# Designing a minibinder against a Psychroflexus histidine phosphatase

A tryptophan sits on a loop of our target, a histidine phosphatase family protein from Psychroflexus, beside a cluster of arginines and histidines. We approach this site with a 69-residue minibinder of three helices. All the structures and binding outcomes here come from computation, and none has been measured.

Target sequence: MMKTKRLVIIRHGKSSWKDEELEDIERPLKERAFNDAELVTTAYKAGVRHNFTAFTSPAVRAHETSKLIAHQLKDHIKSLKVEDGLYTFSPSTLLDFIKNLPDDIDNVMLFGHNPAITEVVNQIGSEFFQNVPTTGLVEIHFKKSHWSEIDKGETQLFLFPKNLR

Starting binder: QLTREEIRREISEALEEYEEQEKAKAKNGLKKTSAAEFKKESKAFMKALLAASGLEGYDEEEIDDFIDV

Co-folded model of the target and the binder:
Amino acid sequence: MMKTKRLVIIRHGKSSWKDEELEDIERPLKERAFNDAELVTTAYKAGVRHNFTAFTSPAVRAHETSKLIAHQLKDHIKSLKVEDGLYTFSPSTLLDFIKNLPDDIDNVMLFGHNPAITEVVNQIGSEFFQNVPTTGLVEIHFKKSHWSEIDKGETQLFLFPKNLR
Amino acid sequence: QLTREEIRREISEALEEYEEQEKAKAKNGLKKTSAAEFKKESKAFMKALLAASGLEGYDEEEIDDFIDV
Repeated sequence: MMKTKRLVIIRHGKSSWKDEELEDIERPLKERAFNDAELVTTAYKAGVRHNFTAFTSPAVRAHETSKLIAHQLKDHIKSLKVEDGLYTFSPSTLLDFIKNLPDDIDNVMLFGHNPAITEVVNQIGSEFFQNVPTTGLVEIHFKKSHWSEIDKGETQLFLFPKNLR
Repeated sequence: QLTREEIRREISEALEEYEEQEKAKAKNGLKKTSAAEFKKESKAFMKALLAASGLEGYDEEEIDDFIDV
């Protein structure tokens, strides 16, 4: 029986540089990020047909973005788990994380960082992006039974805040 | 001159090296790069790379988005 793996990848919302003494992992969201998350989630919710297991980078900016989006999606998010391996800027590290996802989870939502996100969605999707912006959402489907087998999927949609204003 | 794909590759490689350096600092109990220092160095790197590629006249909002990794 052929299965479909569904991957939603979301870049964290716009972060703040206001507190100059923070370490990178500690940088919080800017006010704009809350509005951007609402715009993207409202658009996504209108057409969502599956429930997702969500994993987030531990970086404050990513974790807070994930909580905003998961809260608004409520019944469509089965769980939200922090995964240290998602705190990476490396495309190969992010792709390895994706390929090692549990095969009993078919629908996955990830919250992470550029340039890893932009490069990975260009490698494994069917659409090319010069940049996935902050709070940008890209969904890719694969006709595969195992995450380790993904190669090229079909990009189903992308939602970028600038395009929703 | 670099193509747009070569520019993206150079940036990704630089950020991979940065990530490895920060992990090494953490392992050795050394102080990590501050957010302010990273912002300054990343912006300077981006500007130098764009100038070397002949792609001057970048949008500051695009640069700010790009460094918000």

Each step makes one or more substitutions in the binder and compares the result with the parent, the best design up to that point.

## Step 1: A36D

Ala36, in the binder's second helix, rests against target Glu20. For the A36D variant, the interface is predicted to bind worse, so the parent stays. No reliable pose emerges, but placing one carboxylate beside another probably causes repulsion.

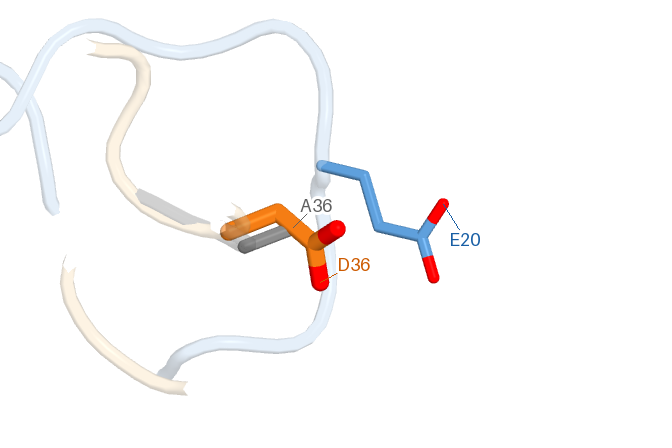
A36D beside target Glu20, with the old side chain in gray, the new one in orange and the target in blue. Here and below, any dashes link polar atoms that lie close in one sampled model; the text follows the consensus of the predictions, so the two can differ.

## Step 2: D65H + D68N

Binder Asp65, in the third helix, forms a salt bridge with target Arg11 and a hydrogen bond with Asn131. Binder Asp68, in the tail, pairs with target Arg27 and bonds to Ser15. Relative to the parent, D65H + D68N is predicted to make a far poorer binder, and we discard it. The model cannot place it with confidence. Removing negative charge opposite the arginines is the likely cause, though we cannot divide the blame.

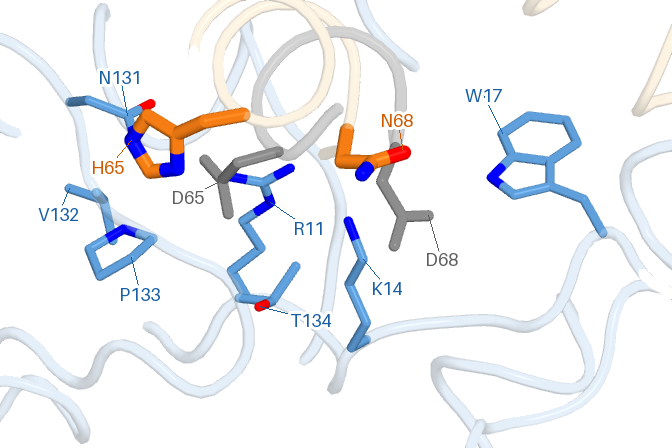
D65H + D68N with target Arg11, Lys14, Trp17 and Asn131.

## Step 3: S12N + V69P

Ser12, in the binder's first helix, grazes target Pro91 and Pro115. The binder's last residue, Val69, lies against target Phe89 and Asn114, and its backbone bonds to His12, Arg27 and Arg61. With S12N + V69P in place, the binder is predicted to outperform the parent, and it becomes the new parent.

Binder Asn12 packs against target Pro115 and hydrogen bonds to Glu119. Binder Pro69 keeps the target's Phe89, His12 and Arg61, gives up Arg27 and Asn114, and gains a backbone bond to His113. Asparagine's longer reach or proline's rigidity could account for the gain.

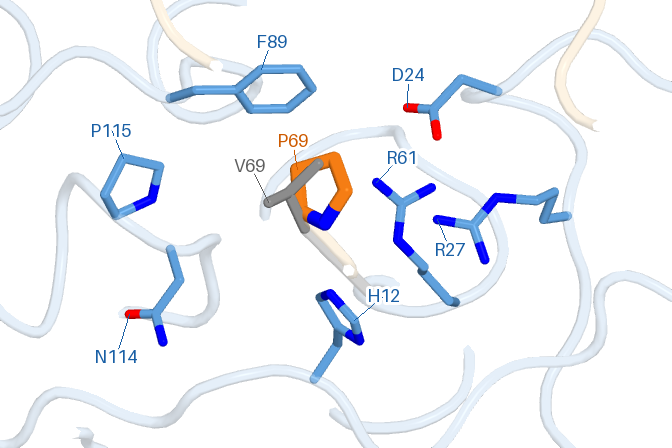
V69P among target His12, Arg27, Arg61, Phe89 and Asn114.

## Step 4: A35G + K39F

In the binder's second helix, Ala35 touches target Trp17 and Arg27, and Lys39 also lies against Trp17. The A35G + K39F interface is predicted to bind far worse, and neither substitution is kept. No trustworthy pose results. Both changes may disturb packing around the tryptophan, and this step cannot separate them.

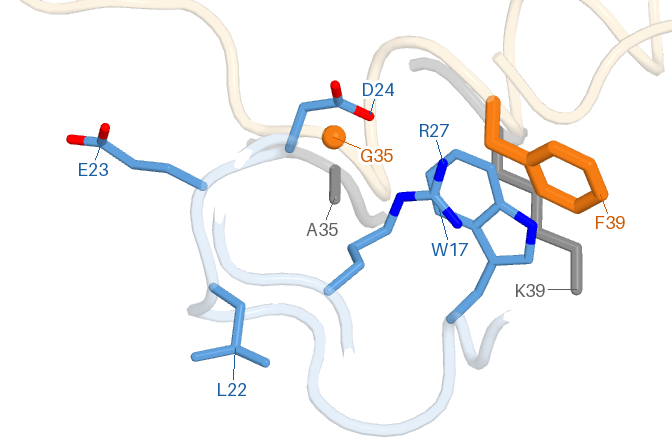
A35G + K39F near target Trp17, Leu22 and Arg27.

## Step 5: E16Q + K32L

Binder Glu16, in the first helix, contacts target Ser90 and Pro91, while binder Lys32, in a loop, forms a salt bridge with target Glu23. E16Q + K32L is predicted to make a better binder than the parent, and both carry forward.

Binder Gln16 keeps the same neighbours, and binder Leu32 still leans on target Glu23 without the charge pair. Binder Asp68 regains a bond to target Ser15. An exposed salt bridge is often worth little, but the contacts do not clearly explain the gain.

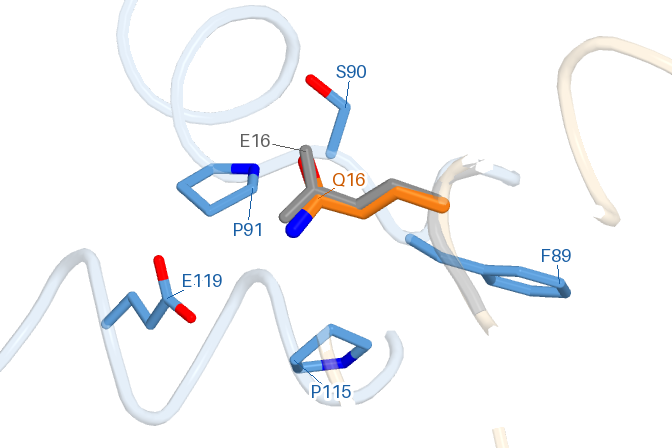
E16Q near target Ser90, Pro91 and Pro115.

## Step 6: Y18F + A35G

Tyr18, in the binder's first helix, packs against target Phe89. Binder Ala35 touches target Trp17 and Arg27 and shares a backbone hydrogen bond with Leu22. With Y18F + A35G, the binder is expected to underperform the parent, which we retain.

The pose shifts. Binder Phe18 still meets target Phe89, but Gly35 only brushes the target, and binder Asn12 loses target Pro115 and Glu119. Either the missing hydroxyl or the missing methyl could unsettle the fit.

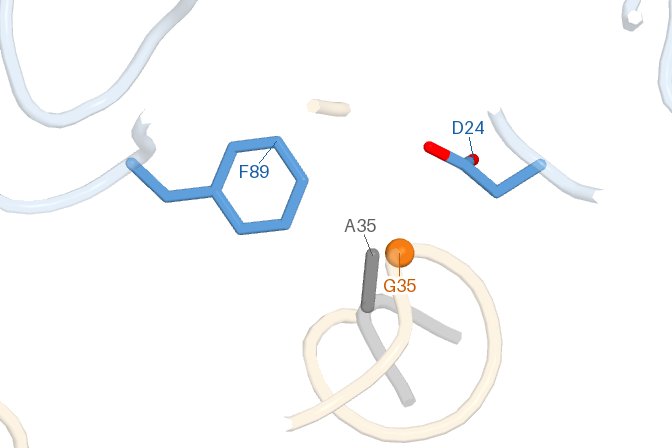
A35G with target Asp24 and Phe89, the old binder laid onto the new pose.

## Step 7: Q21R + S34P

Gln21, in the binder's first helix, has no lasting contact with the target, and binder Ser34, just before the second helix, skims target Glu20 and Leu22. For Q21R + S34P, the interface is predicted to bind better, giving us a new parent.

Neither new residue adds a contact, so the interface offers no explanation. Proline may stiffen the start of the helix, or arginine may help the binder's own fold.

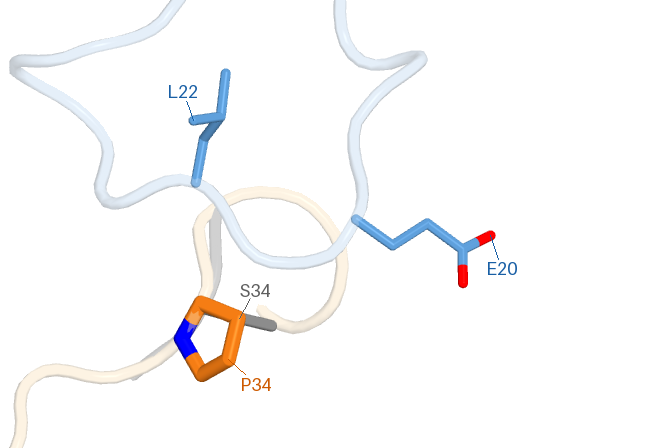
S34P beside target Glu20 and Leu22.

## Step 8: A35G

Binder Ala35 now touches target Trp17, Asp24 and Arg27, and keeps its backbone bond to Leu22. A35G alone is predicted to make a roughly equivalent binder, so the parent stands.

Glycine loses the packing but preserves the backbone bond, and binder Lys40 picks up a salt bridge with target Glu20. The methyl seems dispensable here. That casts suspicion on K39F and Y18F in steps 4 and 6, although their parents differed.

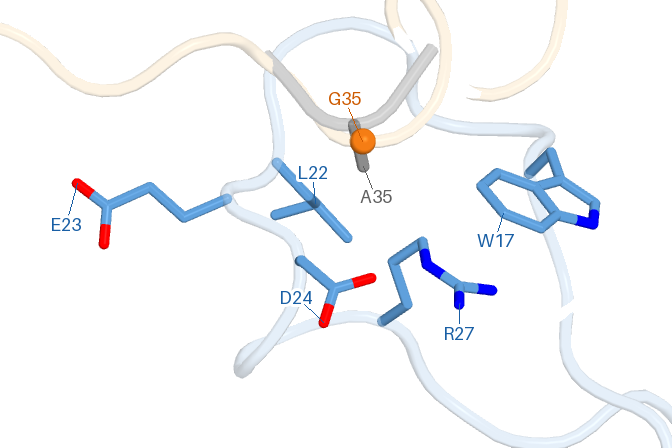
A35G with target Trp17, Leu22, Asp24 and Arg27.

## Step 9: D68A

Binder Asp68 pairs with target Arg27, rests on Trp17 and bonds through its backbone to Arg11. With D68A in place, the binder is predicted to underperform the parent and is set aside.

Alanine keeps only the backbone bond, and neighbouring Pro69 loses its bond to target His113. The carboxylate probably both offsets the arginine's charge and positions the binder's tail.

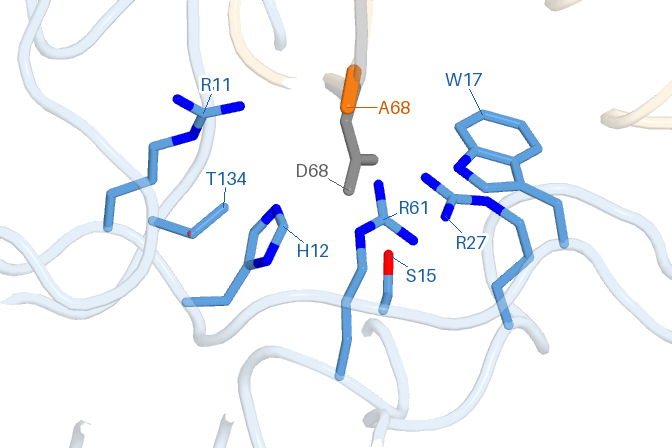
D68A among target Arg11, Ser15, Trp17 and Arg27.

## Step 10: A36R + D65T

Binder Ala36 touches target Glu20. Binder Asp65 pairs with target Arg11, bonds to Asn131 and the Thr134 backbone, and contacts Pro133. The A36R + D65T interface is predicted to bind far worse, and the parent remains.

Binder Arg36 forms a salt bridge with target Glu21. Binder Thr65 keeps target Asn131 but leaves Arg11 for Asn114 and Pro115, while binder Asp64 takes over the arginine. This rearrangement may cost more than the new salt bridges repay, though Arg36 could also contribute to the loss.

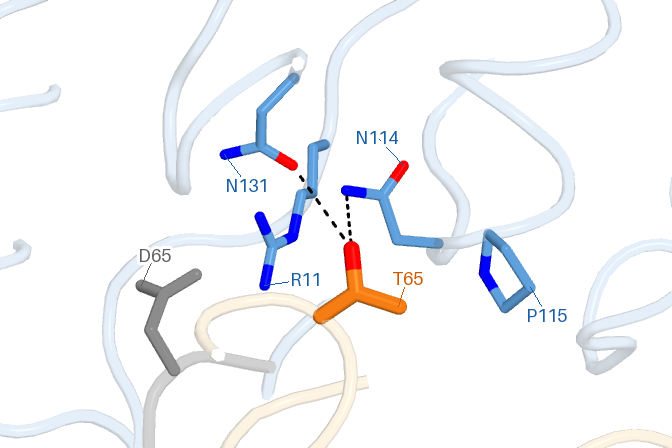
D65T with target Arg11, Asn114, Pro115 and Asn131, the old binder laid onto the new pose.

## Step 11: A35L

Binder Ala35 sits against target Trp17, Asp24 and Arg27, with its backbone bonded to Leu22. Relative to the parent, A35L is predicted to make a poorer binder, and we drop it.

Leucine still touches target Trp17 and Asp24 but loses Arg27 and the Leu22 bond. Since glycine kept that bond in step 8 at no apparent cost, the position probably needs a side chain small enough to let the backbones meet.

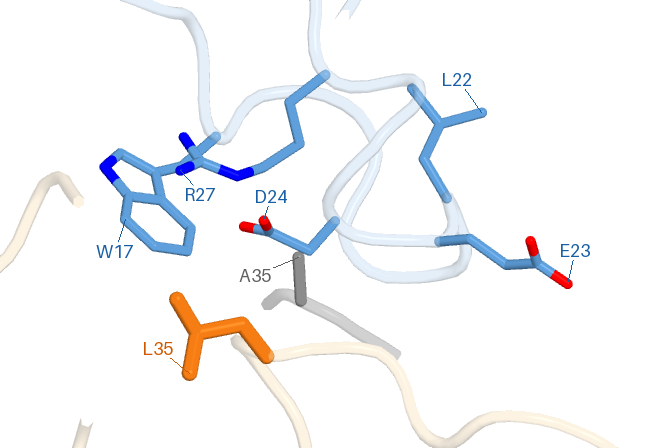
A35L with target Trp17, Leu22, Asp24 and Arg27.

## Step 12: D65Y + D68Q

Binder Asp65 and Asp68 form salt bridges with target Arg11 and Arg27, respectively. With D65Y + D68Q, the binder is predicted to fall far below the parent and is not kept. It has no dependable pose. As in step 2, both charges disappear, and polar replacements apparently cannot stand in for them.

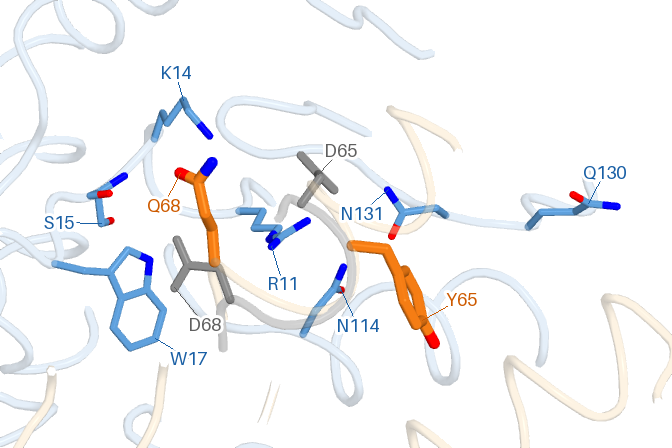
D65Y + D68Q near target Arg11, Ser15, Trp17 and Asn131.

## Step 13: F66S

Phe66, in the binder's third helix, lies against target Asn131. For the F66S variant, the interface is predicted to bind better, and we adopt it as the parent.

Serine makes no persistent contact, but binder Arg8 now packs against target Asn131 and hydrogen bonds to it. Binder Asp68 also bonds to target Ser15 again. Removing the ring plausibly makes room for a partner better suited to a polar amide.

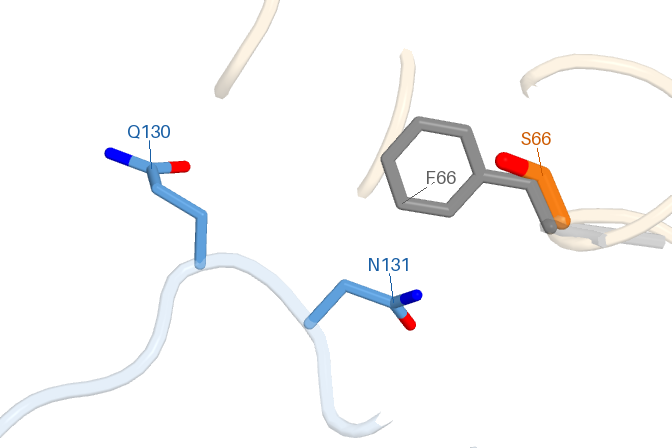
F66S near target Gln130 and Asn131.

## Step 14: K39F

Binder Lys39 lies against target Trp17. K39F alone is predicted to make a far poorer binder, so lysine stays. The model finds no convincing pose, and this substitution could by itself account for step 4. A flexible chain ending in a positive charge can lie favorably across a tryptophan, whereas a rigid ring may not fit.

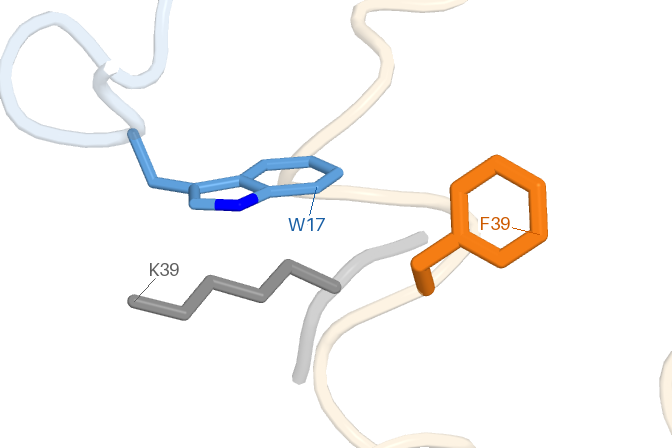
K39F beside target Trp17.

## Step 15: P69V

Binder Pro69 touches target Phe89, and its backbone bonds to His12, Arg61 and His113. With P69V restoring the starting residue, the binder is predicted to underperform the parent by a wide margin, and proline stays.

Valine adds packing against target Asn114 but loses His113, and binder Arg8 lets go of target Asn131. Proline probably holds the chain end, with its free carboxylate, in a shape that suits this basic pocket. The result supports a role for V69P in step 3.

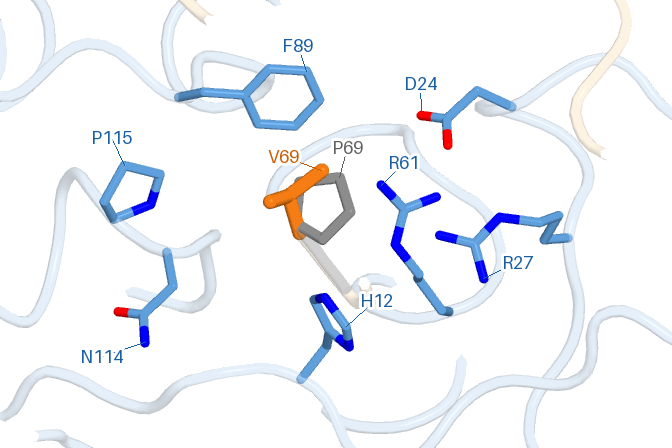
P69V among target His12, Arg61, Phe89 and Asn114.

## Step 16: Q16V

Binder Gln16 contacts target Ser90 and Pro115. The Q16V interface is predicted to bind about as well as the parent's, which we keep. Valine retains only the Ser90 contact, suggesting that this position has some latitude.

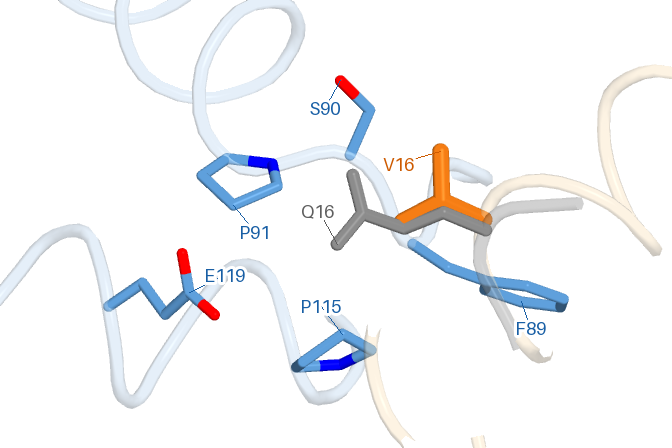
Q16V near target Ser90, Pro91 and Pro115.

## Step 17: I67M + D68Y

Binder Ile67 only grazes target Trp17, while binder Asp68 engages target Arg11, Ser15, Trp17 and Arg27. Relative to the parent, I67M + D68Y is predicted to make a far poorer binder, and we discard it. No reliable pose is found. Losing the aspartate likely contributes, as step 9 suggests, but tyrosine's bulk or the methionine may add to the cost.

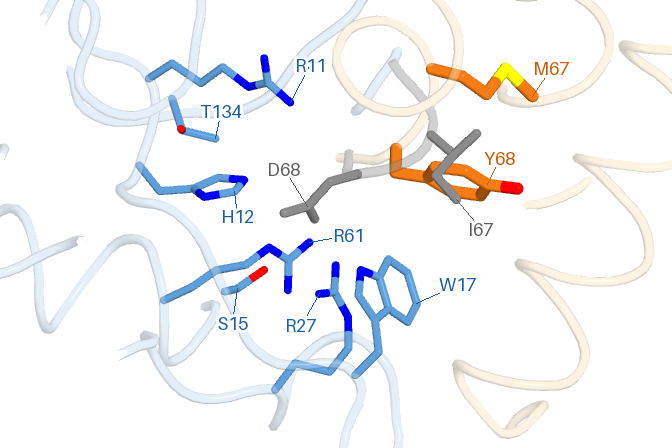
I67M + D68Y near target Arg11, Ser15, Trp17 and Arg27.

## Step 18: A35G + D64V

Binder Ala35 nestles against target Trp17, Asp24 and Arg27, and Asp64, in the binder's third helix, just reaches target Lys14. With A35G + D64V, the binder is predicted to fall far short of the parent, which stands. The pose is uncertain. Because A35G was tolerated in step 8, the loss of charge at 64 is the likelier cause, although D64V is never tested alone.

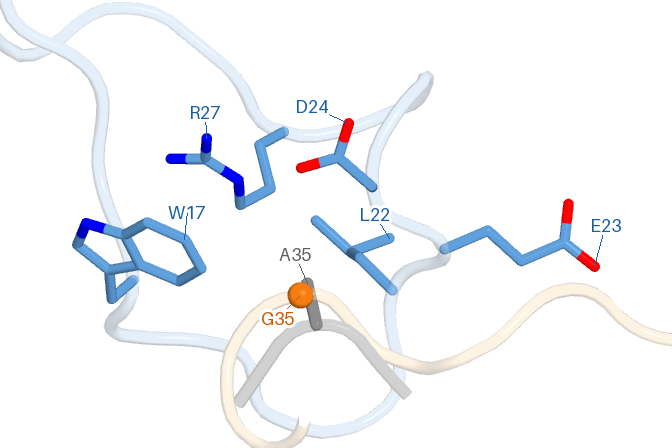
A35G with target Trp17, Leu22, Asp24 and Arg27.

## The best design

The best design comes from step 13 and carries S12N + E16Q + Q21R + K32L + S34P + F66S + V69P. It is predicted to bind far better than the start, with a confidently modelled interface.

Final binder: QLTREEIRREINEALQEYEEREKAKAKNGLKLTPAAEFKKESKAFMKALLAASGLEGYDEEEIDDSIDP

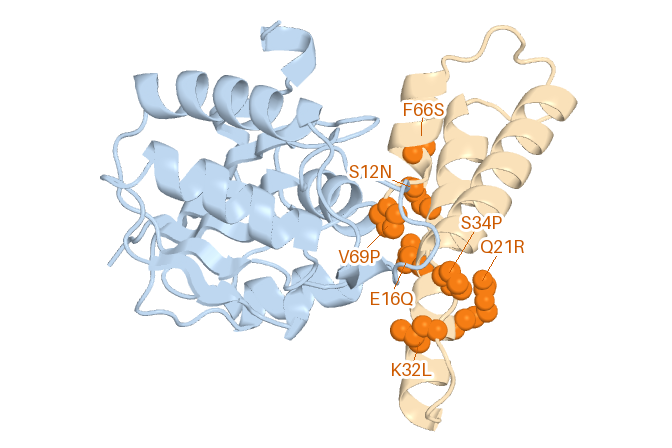
The final complex, with the target in pale blue, the binder in pale orange and the side chains that differ from the start as orange spheres.

## What this target wants

The predictions favor an acidic binder end that fits the target's basic pocket. Binder Asp65 pairs with target Arg11, binder Asp68 with target Arg27, and a terminal Pro69 presents its backbone to target His12, Arg61 and His113. Every variant lacking either aspartate fares worse, and Asp64 is probably worth keeping too.

Around target Trp17, the predictions favor lysine over phenylalanine at binder position 39 and a small residue at 35, which allows the backbone bond to target Leu22. Alanine suits binder position 36, where aspartate beside target Glu20 is best avoided.

On the binder's first helix, Tyr18 and Glu19 meet target Phe89 and its loop, while Asn12 and Leu15 cover target Pro115, though none of these is tested alone. Binder position 16 accepts glutamine or valine. At binder position 66, the predictions favor a small polar residue over an aromatic ring, leaving target Asn131 open to the binder's Arg8.